# Designing a minibinder for SsrA-binding protein

The target is SsrA-binding protein from Buchnera aphidicola.

Target sequence: MVMKKFKNSSHNVREIIVNKKVFYDFFIKKIFECGIELKGWEVKSIRQKKINIVGSYIIFYANNIYLFGSTIFPISTITDSGICETKRNRKLLLHRKEIVFLYNESKQNRYTIVPISLIWKSNWCKLKIGLAKGKNKKDKRDKEKCANWKKEQSHIFKKIKLTC

Starting binder sequence: SLADRLFDRLIRRLRRIARRLLRQTKDREVRRRIRNAKRMLLDFIRKPKRETKRRVRAGEKNAKEVRKAAQDVEDVMFQIVPPLRPKVRQAN

A model of the two together, with the target as the first chain:
């Protein structure tokens, strides 16, 4: 008898990690959800939450979009291939139109794209990324932006919680 | 080699940019982010440099392809260090 794993945990949306620091540093305008191209050993590590996205970036490179500078820690010191690239660039999976939109917003409107959180959606690892602008605490013009920022951040916090 | 010249120029430029950014701020957290970004970009540049050199030795890359590889890396550098690129934002 082949036991299909009917683990109901496999069809839930589950939070893996949240980069909370990004909300202190940035005003988040819009959130996108993307896939990540992962190796087998990386998937195993992420299931045990052995990943760090703090201090990582979203970059455009050779017509693709990548998670740059994330670290995935192997589960054991002995790996199948003997090669576990813990900090390799990891290709993000988005529709071409979304990639073009994000590129144009970052180039023309000076938005930064930041990694927000990592989730399991069914059996798929998804990364939430945000179109964001940096804060400047010393800028007097930021008084009005601070009020708008608080409103926008509250809305984004609700979105993040609701997608769990 | 051409690859050495182009990628080493990028490394020198990255170091100059980081030095200039560090002079512009006393904020401890901002300085730490600049140093971390510099480190990550230096590590990033090494892989394309090595791979490009390997493929040139193997006859698999020409000078045009070497220049393209260096340009792609430079584009990443300026995505991560936006304060150095505000004046290159285009308005049309």
């Amino acid at each position: 008898m082949v036991m299909k794993k009917f683990k109901n945990s496999s069809h839930n949306v589950r939070e893996i990690i949240v980069n909370k620091k990004v909300f202190y540093d940035f005003f988040i305008k819009k959130i996108f959800e993307c896939g990540i191209e992962l190796k087998g050993w990386e998937v195993k590590s992420i299931r045990q939450k052995k990943i760090n996205i703090v201090g990582s970036y979203i970059i455009f490179y050779a017509n693709n979009i990548y998670l740059f500078g994330s670290t995935i820690f192997p589960i054991s010191t002995i790996t199948d291939s003997g090669i576990c690239e813990t900090k390799r660039n990891r290709k993000l999976l988005l529709h071409r139109k979304e990639i073009v939109f994000l590129y144009n917003e970052s180039k023309q409107n000076r938005y930064t794209i930041v990694p927000i959180s990592l989730i399991w959606k069914s059996n798929w690892c998804k990364l939430k990324i945000g179109l964001a602008k940096g804060k400047n605490k010393k800028d007097k013009r930021d008084k009005e932006k601070c009020a708008n920022w608080k409103k926008e951040q509250s809305h984004i916090f609700k979105k993040i919680k609701l997608t769990c | 080699s051409l690859a050495d010249r182009l990628f080493d120029r990028l490394i020198r430029r990255l170091r100059r940019i980081a030095r200039r950014l560090l002079r512009q701020t006393k904020d401890r957290e901002v300085r730490r982010r600049i140093r971390n970004a510099k480190r990550m970009l230096l590590d990033f540049i090494r892989k394309p440099k090595r791979e490009t050199k390997r493929r040139v030795r193997a006859g698999e890359k020409n000078a045009k392809e070497v220049r393209k590889a260096a340009q792609d890396v430079e584009d990443v550098m300026f995505q991560i260090v936006p304060p150095l690129r505000p004046k290159v934002r285009q308005a049309n």

All structures and changes in binding described here are computed predictions, not measurements.

## Facing the target's strands

How does the starting design respond to F44→W/K47→P, both in binder helix 2?

Result: The variant comes out far behind in the prediction, with no reliable pose. In the parent, F44 rests against target Y61 and F68, and K47 forms a salt bridge with target E85. Tryptophan may be too bulky, while proline removes the charge and can distort a helix. Either could be responsible.

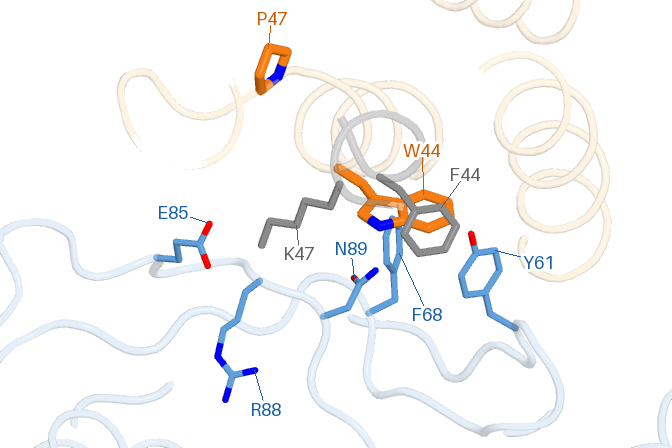
F44→W/K47→P near target Y61, F68 and E85, with old side chains in gray, new ones in orange and target residues in blue. These views use one predicted model apiece and draw its polar contacts as dashes; a bond that most other predictions lack is treated as absent in the text.

What does Q79→A do in binder helix 3?

Result: The modelled interaction gets much weaker. Q79 lies against target I59 and F60 and hydrogen-bonds to the F60 backbone. Alanine only grazes target I58, and the binder adopts a different pose. Glutamine's reach and polar tip probably help hold the helix in place.

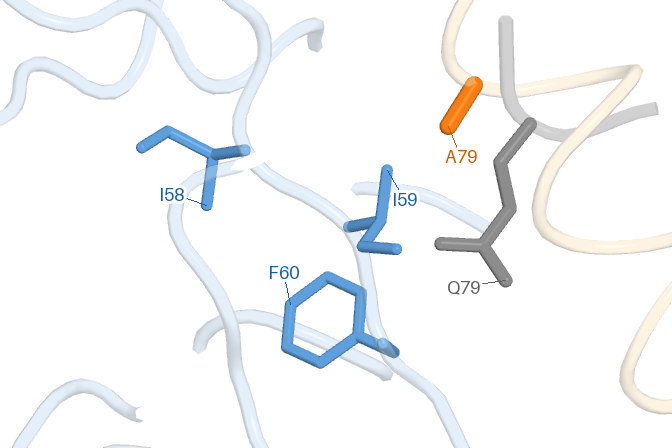
Q79→A beside target I58, I59 and F60.

How does A37→H in binder helix 2 compare with the parent?

Result: It ranks worse. Alanine only brushes target Y57, whereas histidine presses against it and adds a hydrogen bond. The pose changes, however, so making room for the ring may cost more than the new contact returns.

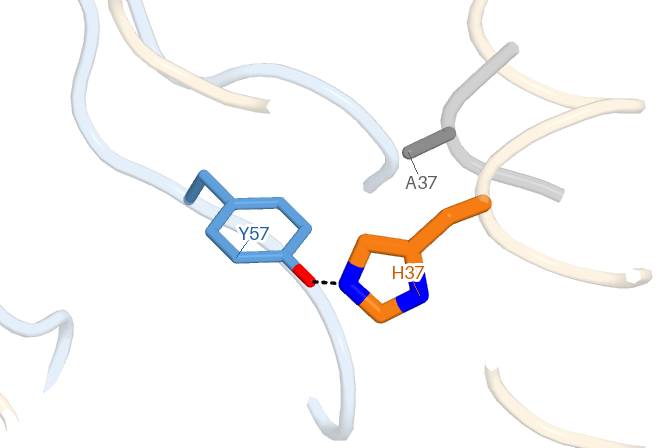
A37→H beside target Y57.

## The binder's periphery

What follows from K61→Y/A63→K/F78→Q, in a binder loop and helix 3?

Result: The prediction is about level, and the parent stays. None of these positions holds a lasting target contact before or after, which may explain the tolerance despite a shift in pose.

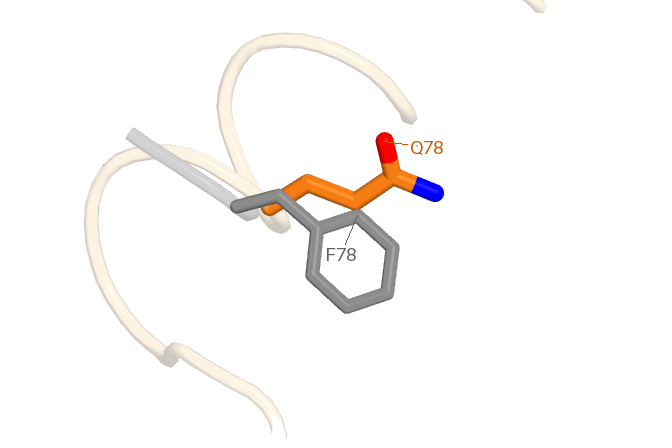
F78→Q, with no target residue near enough to draw.

How does D8→N/P83→H, in binder helices 1 and 3, fare?

Result: This variant comes out ahead in the prediction and becomes the parent. Neither original residue steadily touches the target, nor does N8. H83, however, lies against target Y57 and T112 and hydrogen-bonds to T112, making it the likelier contributor, though it is not tested alone. As the pose shifts, binder M40 gains contact with target G69, and binder R33 loses its salt bridge to target D25.

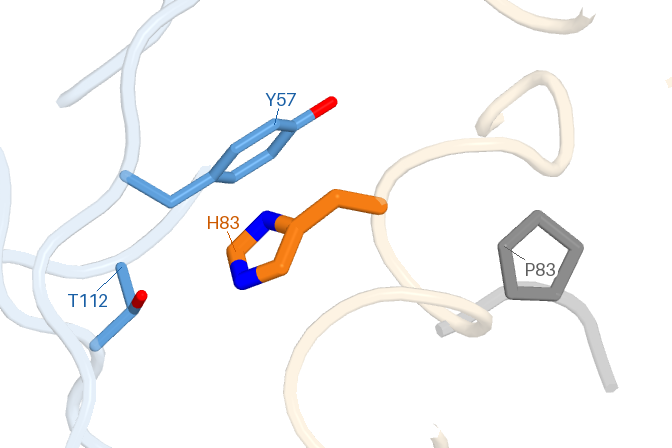
P83→H near target Y57 and T112, with the old binder overlaid on the new pose.

## Around target Y61 and F68

What happens with R33→E/F44→M in binder helix 2?

Result: The modelled interaction gets weaker, and the pose shifts. Position 33 has no persistent contact with either charge. M44 still meets target Y61 and F68, but a flexible chain may fit those rings less well than phenylalanine does. The charge reversal could also contribute.

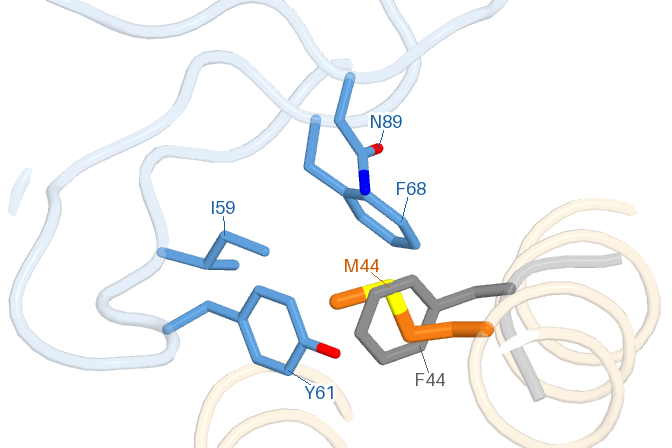
F44→M among target I59, Y61, F68 and N89.

What is the effect of F44→V alone?

Result: It underperforms badly in silico. Valine keeps the contact with target F68 but loses Y61, the pose moves, and binder H83 loses its hydrogen bond to target T112. Being hydrophobic seems insufficient here: the side chain apparently has to span both rings.

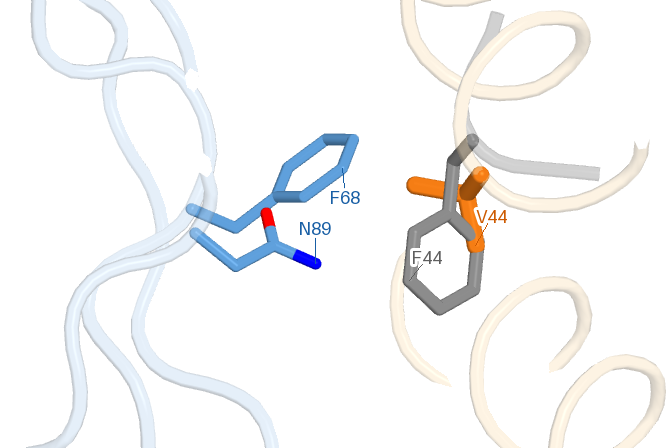
F44→V near target F68 and N89, with the old binder overlaid on the new pose.

Where does A37→S/F44→Q/V76→E, across binder helices 2 and 3, rank?

Result: It ranks far worse, and no dependable pose emerges. In the parent, A37 skims target Y57, F44 covers target Y61 and F68, and V76 sits against target I59 and Y61. Polar or charged groups plausibly suit this oily patch poorly, but the individual effects cannot be separated.

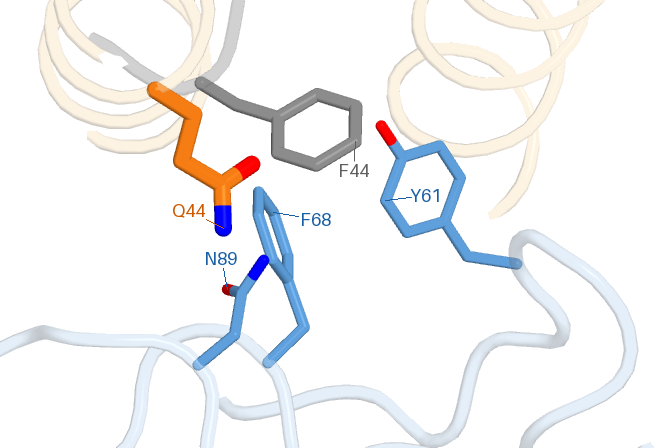
F44→Q near target Y61, F68 and N89, with the variant overlaid on the parent's pose.

What about K47→Q/I80→T, also in binder helices 2 and 3?

Result: The prediction puts it far behind, without a settled pose. K47 makes only marginal contact with target E85 in this parent, whereas I80 nestles among target Y57, I59 and F68. That makes the smaller, more polar threonine the likelier cause.

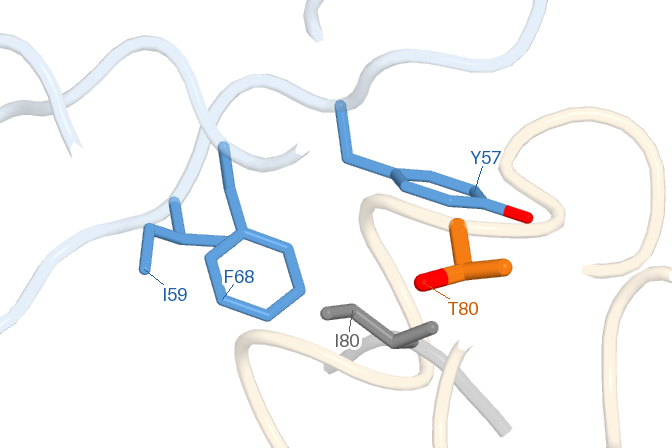
I80→T among target Y57, I59 and F68, with the variant overlaid on the parent's pose.

How does R39→F in binder helix 2 affect the design?

Result: The modelled interaction weakens sharply, and the pose becomes uncertain. R39 sits near target K87, another positive charge, so replacing it might have been expected to relieve repulsion. The contacts do not explain this outcome.

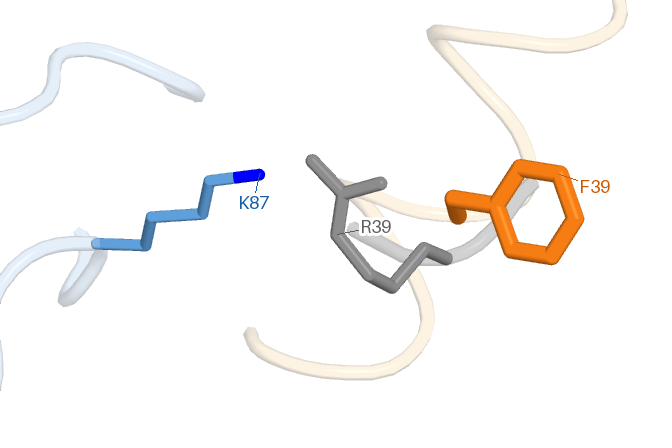
R39→F beside target K87.

How does L41→N/V76→L/K87→W, in binder helices 2 and 3, perform?

Result: It falls far behind in silico, with no trustworthy pose. In the parent, L41 leans on target F68, V76 meets target I59 and Y61, and binder K87 lightly touches target D25. Lost hydrophobic contact, crowding or the missing positive charge could each matter.

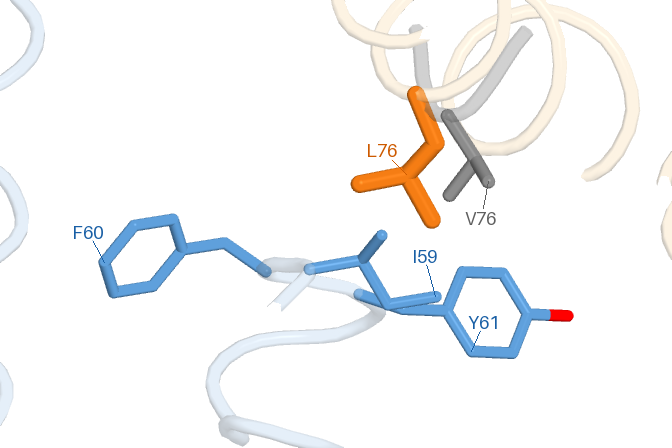
V76→L near target I59, F60 and Y61, with the variant overlaid on the parent's pose.

What comes of V76→S/L84→V/V88→A, all in binder helix 3?

Result: This variant ranks much worse and has no clear placement on the target. L84 only grazes target Y57 in the parent, and V88 has no stable contact. Losing V76's fit against target I59 and Y61 is a plausible cause, although all three mutations trim side chains and might also loosen the binder's fold.

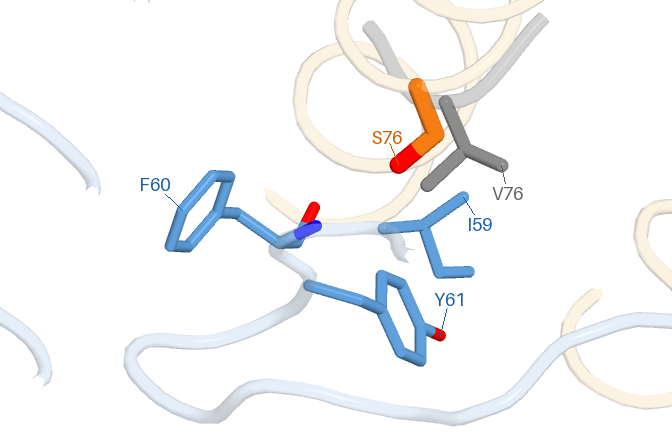
V76→S near target I59, F60 and Y61, with the variant overlaid on the parent's pose.

## The C-terminal stretch of helix 3

What does P82→R do in binder helix 3?

Result: It outperforms the parent in silico and takes its place. Proline makes no lasting target contact, while arginine reaches out to hydrogen-bond with target S106. Binder Q79 also regains contact with target I59. Both the longer reach and the removal of a helix-straining proline may help.

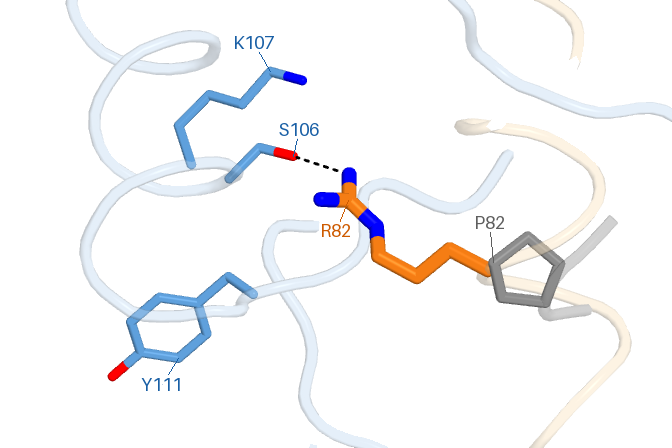
P82→R near target S106, K107 and Y111.

How does F44→V/Q90→E, in binder helices 2 and 3, compare?

Result: It comes out far behind in the prediction. V44 again touches target F68 without reaching Y61, and binder L41 loses contact with F68. Q90 hydrogen-bonds to the backbone of target K135 and, through its own backbone, to target K137. E90 gives up these bonds and puts a negative charge near target D25. That looks unfavorable, but F44→V alone caused a large drop earlier, so glutamate's share is unclear.

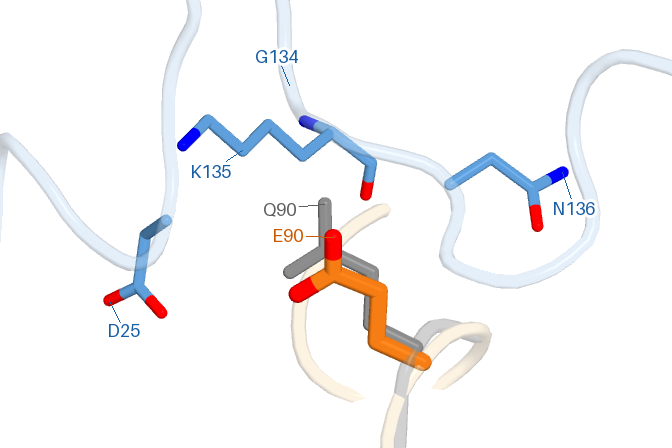
Q90→E near target D25, G134, K135 and N136, with the old binder overlaid on the new pose.

What happens with M40→D/P86→F/Q90→R, in binder helices 2 and 3?

Result: The modelled interaction gets stronger, and the mutations are kept. M40 lies against target Y57, F68 and G69; D40 retains F68 and adds packing and a salt bridge with target K87. P86 has no regular contact, whereas F86 settles against target D25, F26 and G134.

R90 replaces glutamine's bonds with hydrogen bonds to the backbones of target Y24 and N136, lies along target K135 and forms a salt bridge with target D25. Elsewhere, binder E29 pairs with target K21, and binder R82 hydrogen-bonds to the backbone of target R110. Matched charges and added packing probably both help, but no single mutation can be credited.

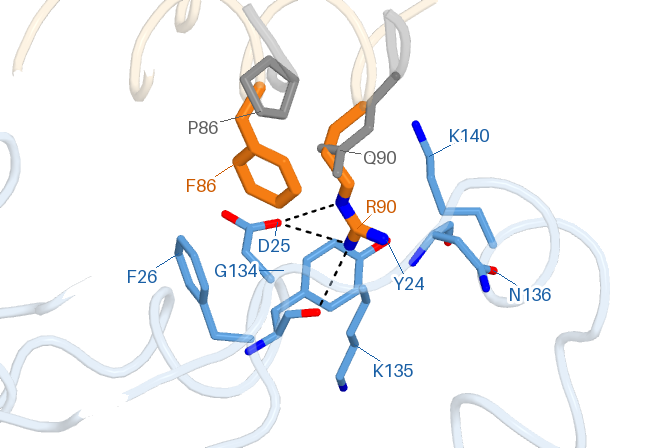
Q90→R and P86→F near target Y24, D25, F26, G134, K135 and N136.

## What this target wants from a binder

The best design carries D8→N/M40→D/P82→R/P83→H/P86→F/Q90→R. It ranks far better than the start, and its interface is predicted with confidence.

Final binder sequence: SLADRLFNRLIRRLRRIARRLLRQTKDREVRRRIRNAKRDLLDFIRKPKRETKRRVRAGEKNAKEVRKAAQDVEDVMFQIVRHLRFKVRRAN

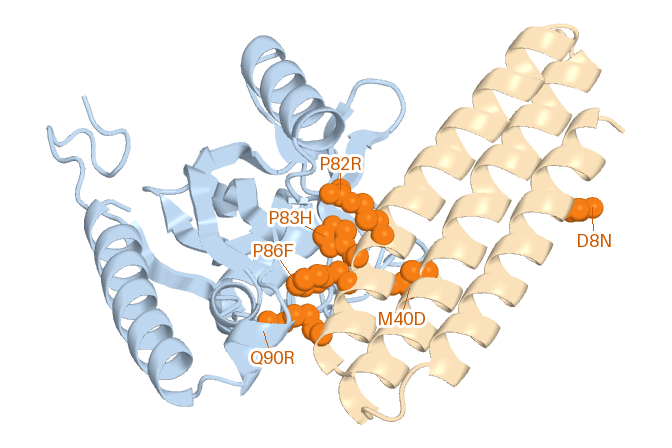
The final complex, with the target in pale blue, the binder in pale orange and side chains that differ from the start as orange spheres.

The predictions favor a hydrophobic core of binder L41, F44, V76 and I80 against target Y57, I59, Y61 and F68. Beside it, binder Q79 supplies a polar tip for the backbone of target F60. Single mutations support keeping F44 and Q79, while the evidence for L41, V76 and I80 comes from combined changes.

Further along helix 3, they favor side chains that reach the target in place of prolines: arginine at 82 near target R110, histidine at 83 on target Y57 and phenylalanine at 86 by target F26. Only P82→R is tested alone. Around the rim, the best design pairs opposite charges: binder E29 with target K21, binder D40 with target K87, binder K47 with target E85, and binder K87 and R90 with target D25.

The predictions argue against shortening binder F44 or Q79, putting histidine at 37 or replacing R39 with phenylalanine. Less directly, they discourage polar substitutions in the core and a negative charge at binder position 90.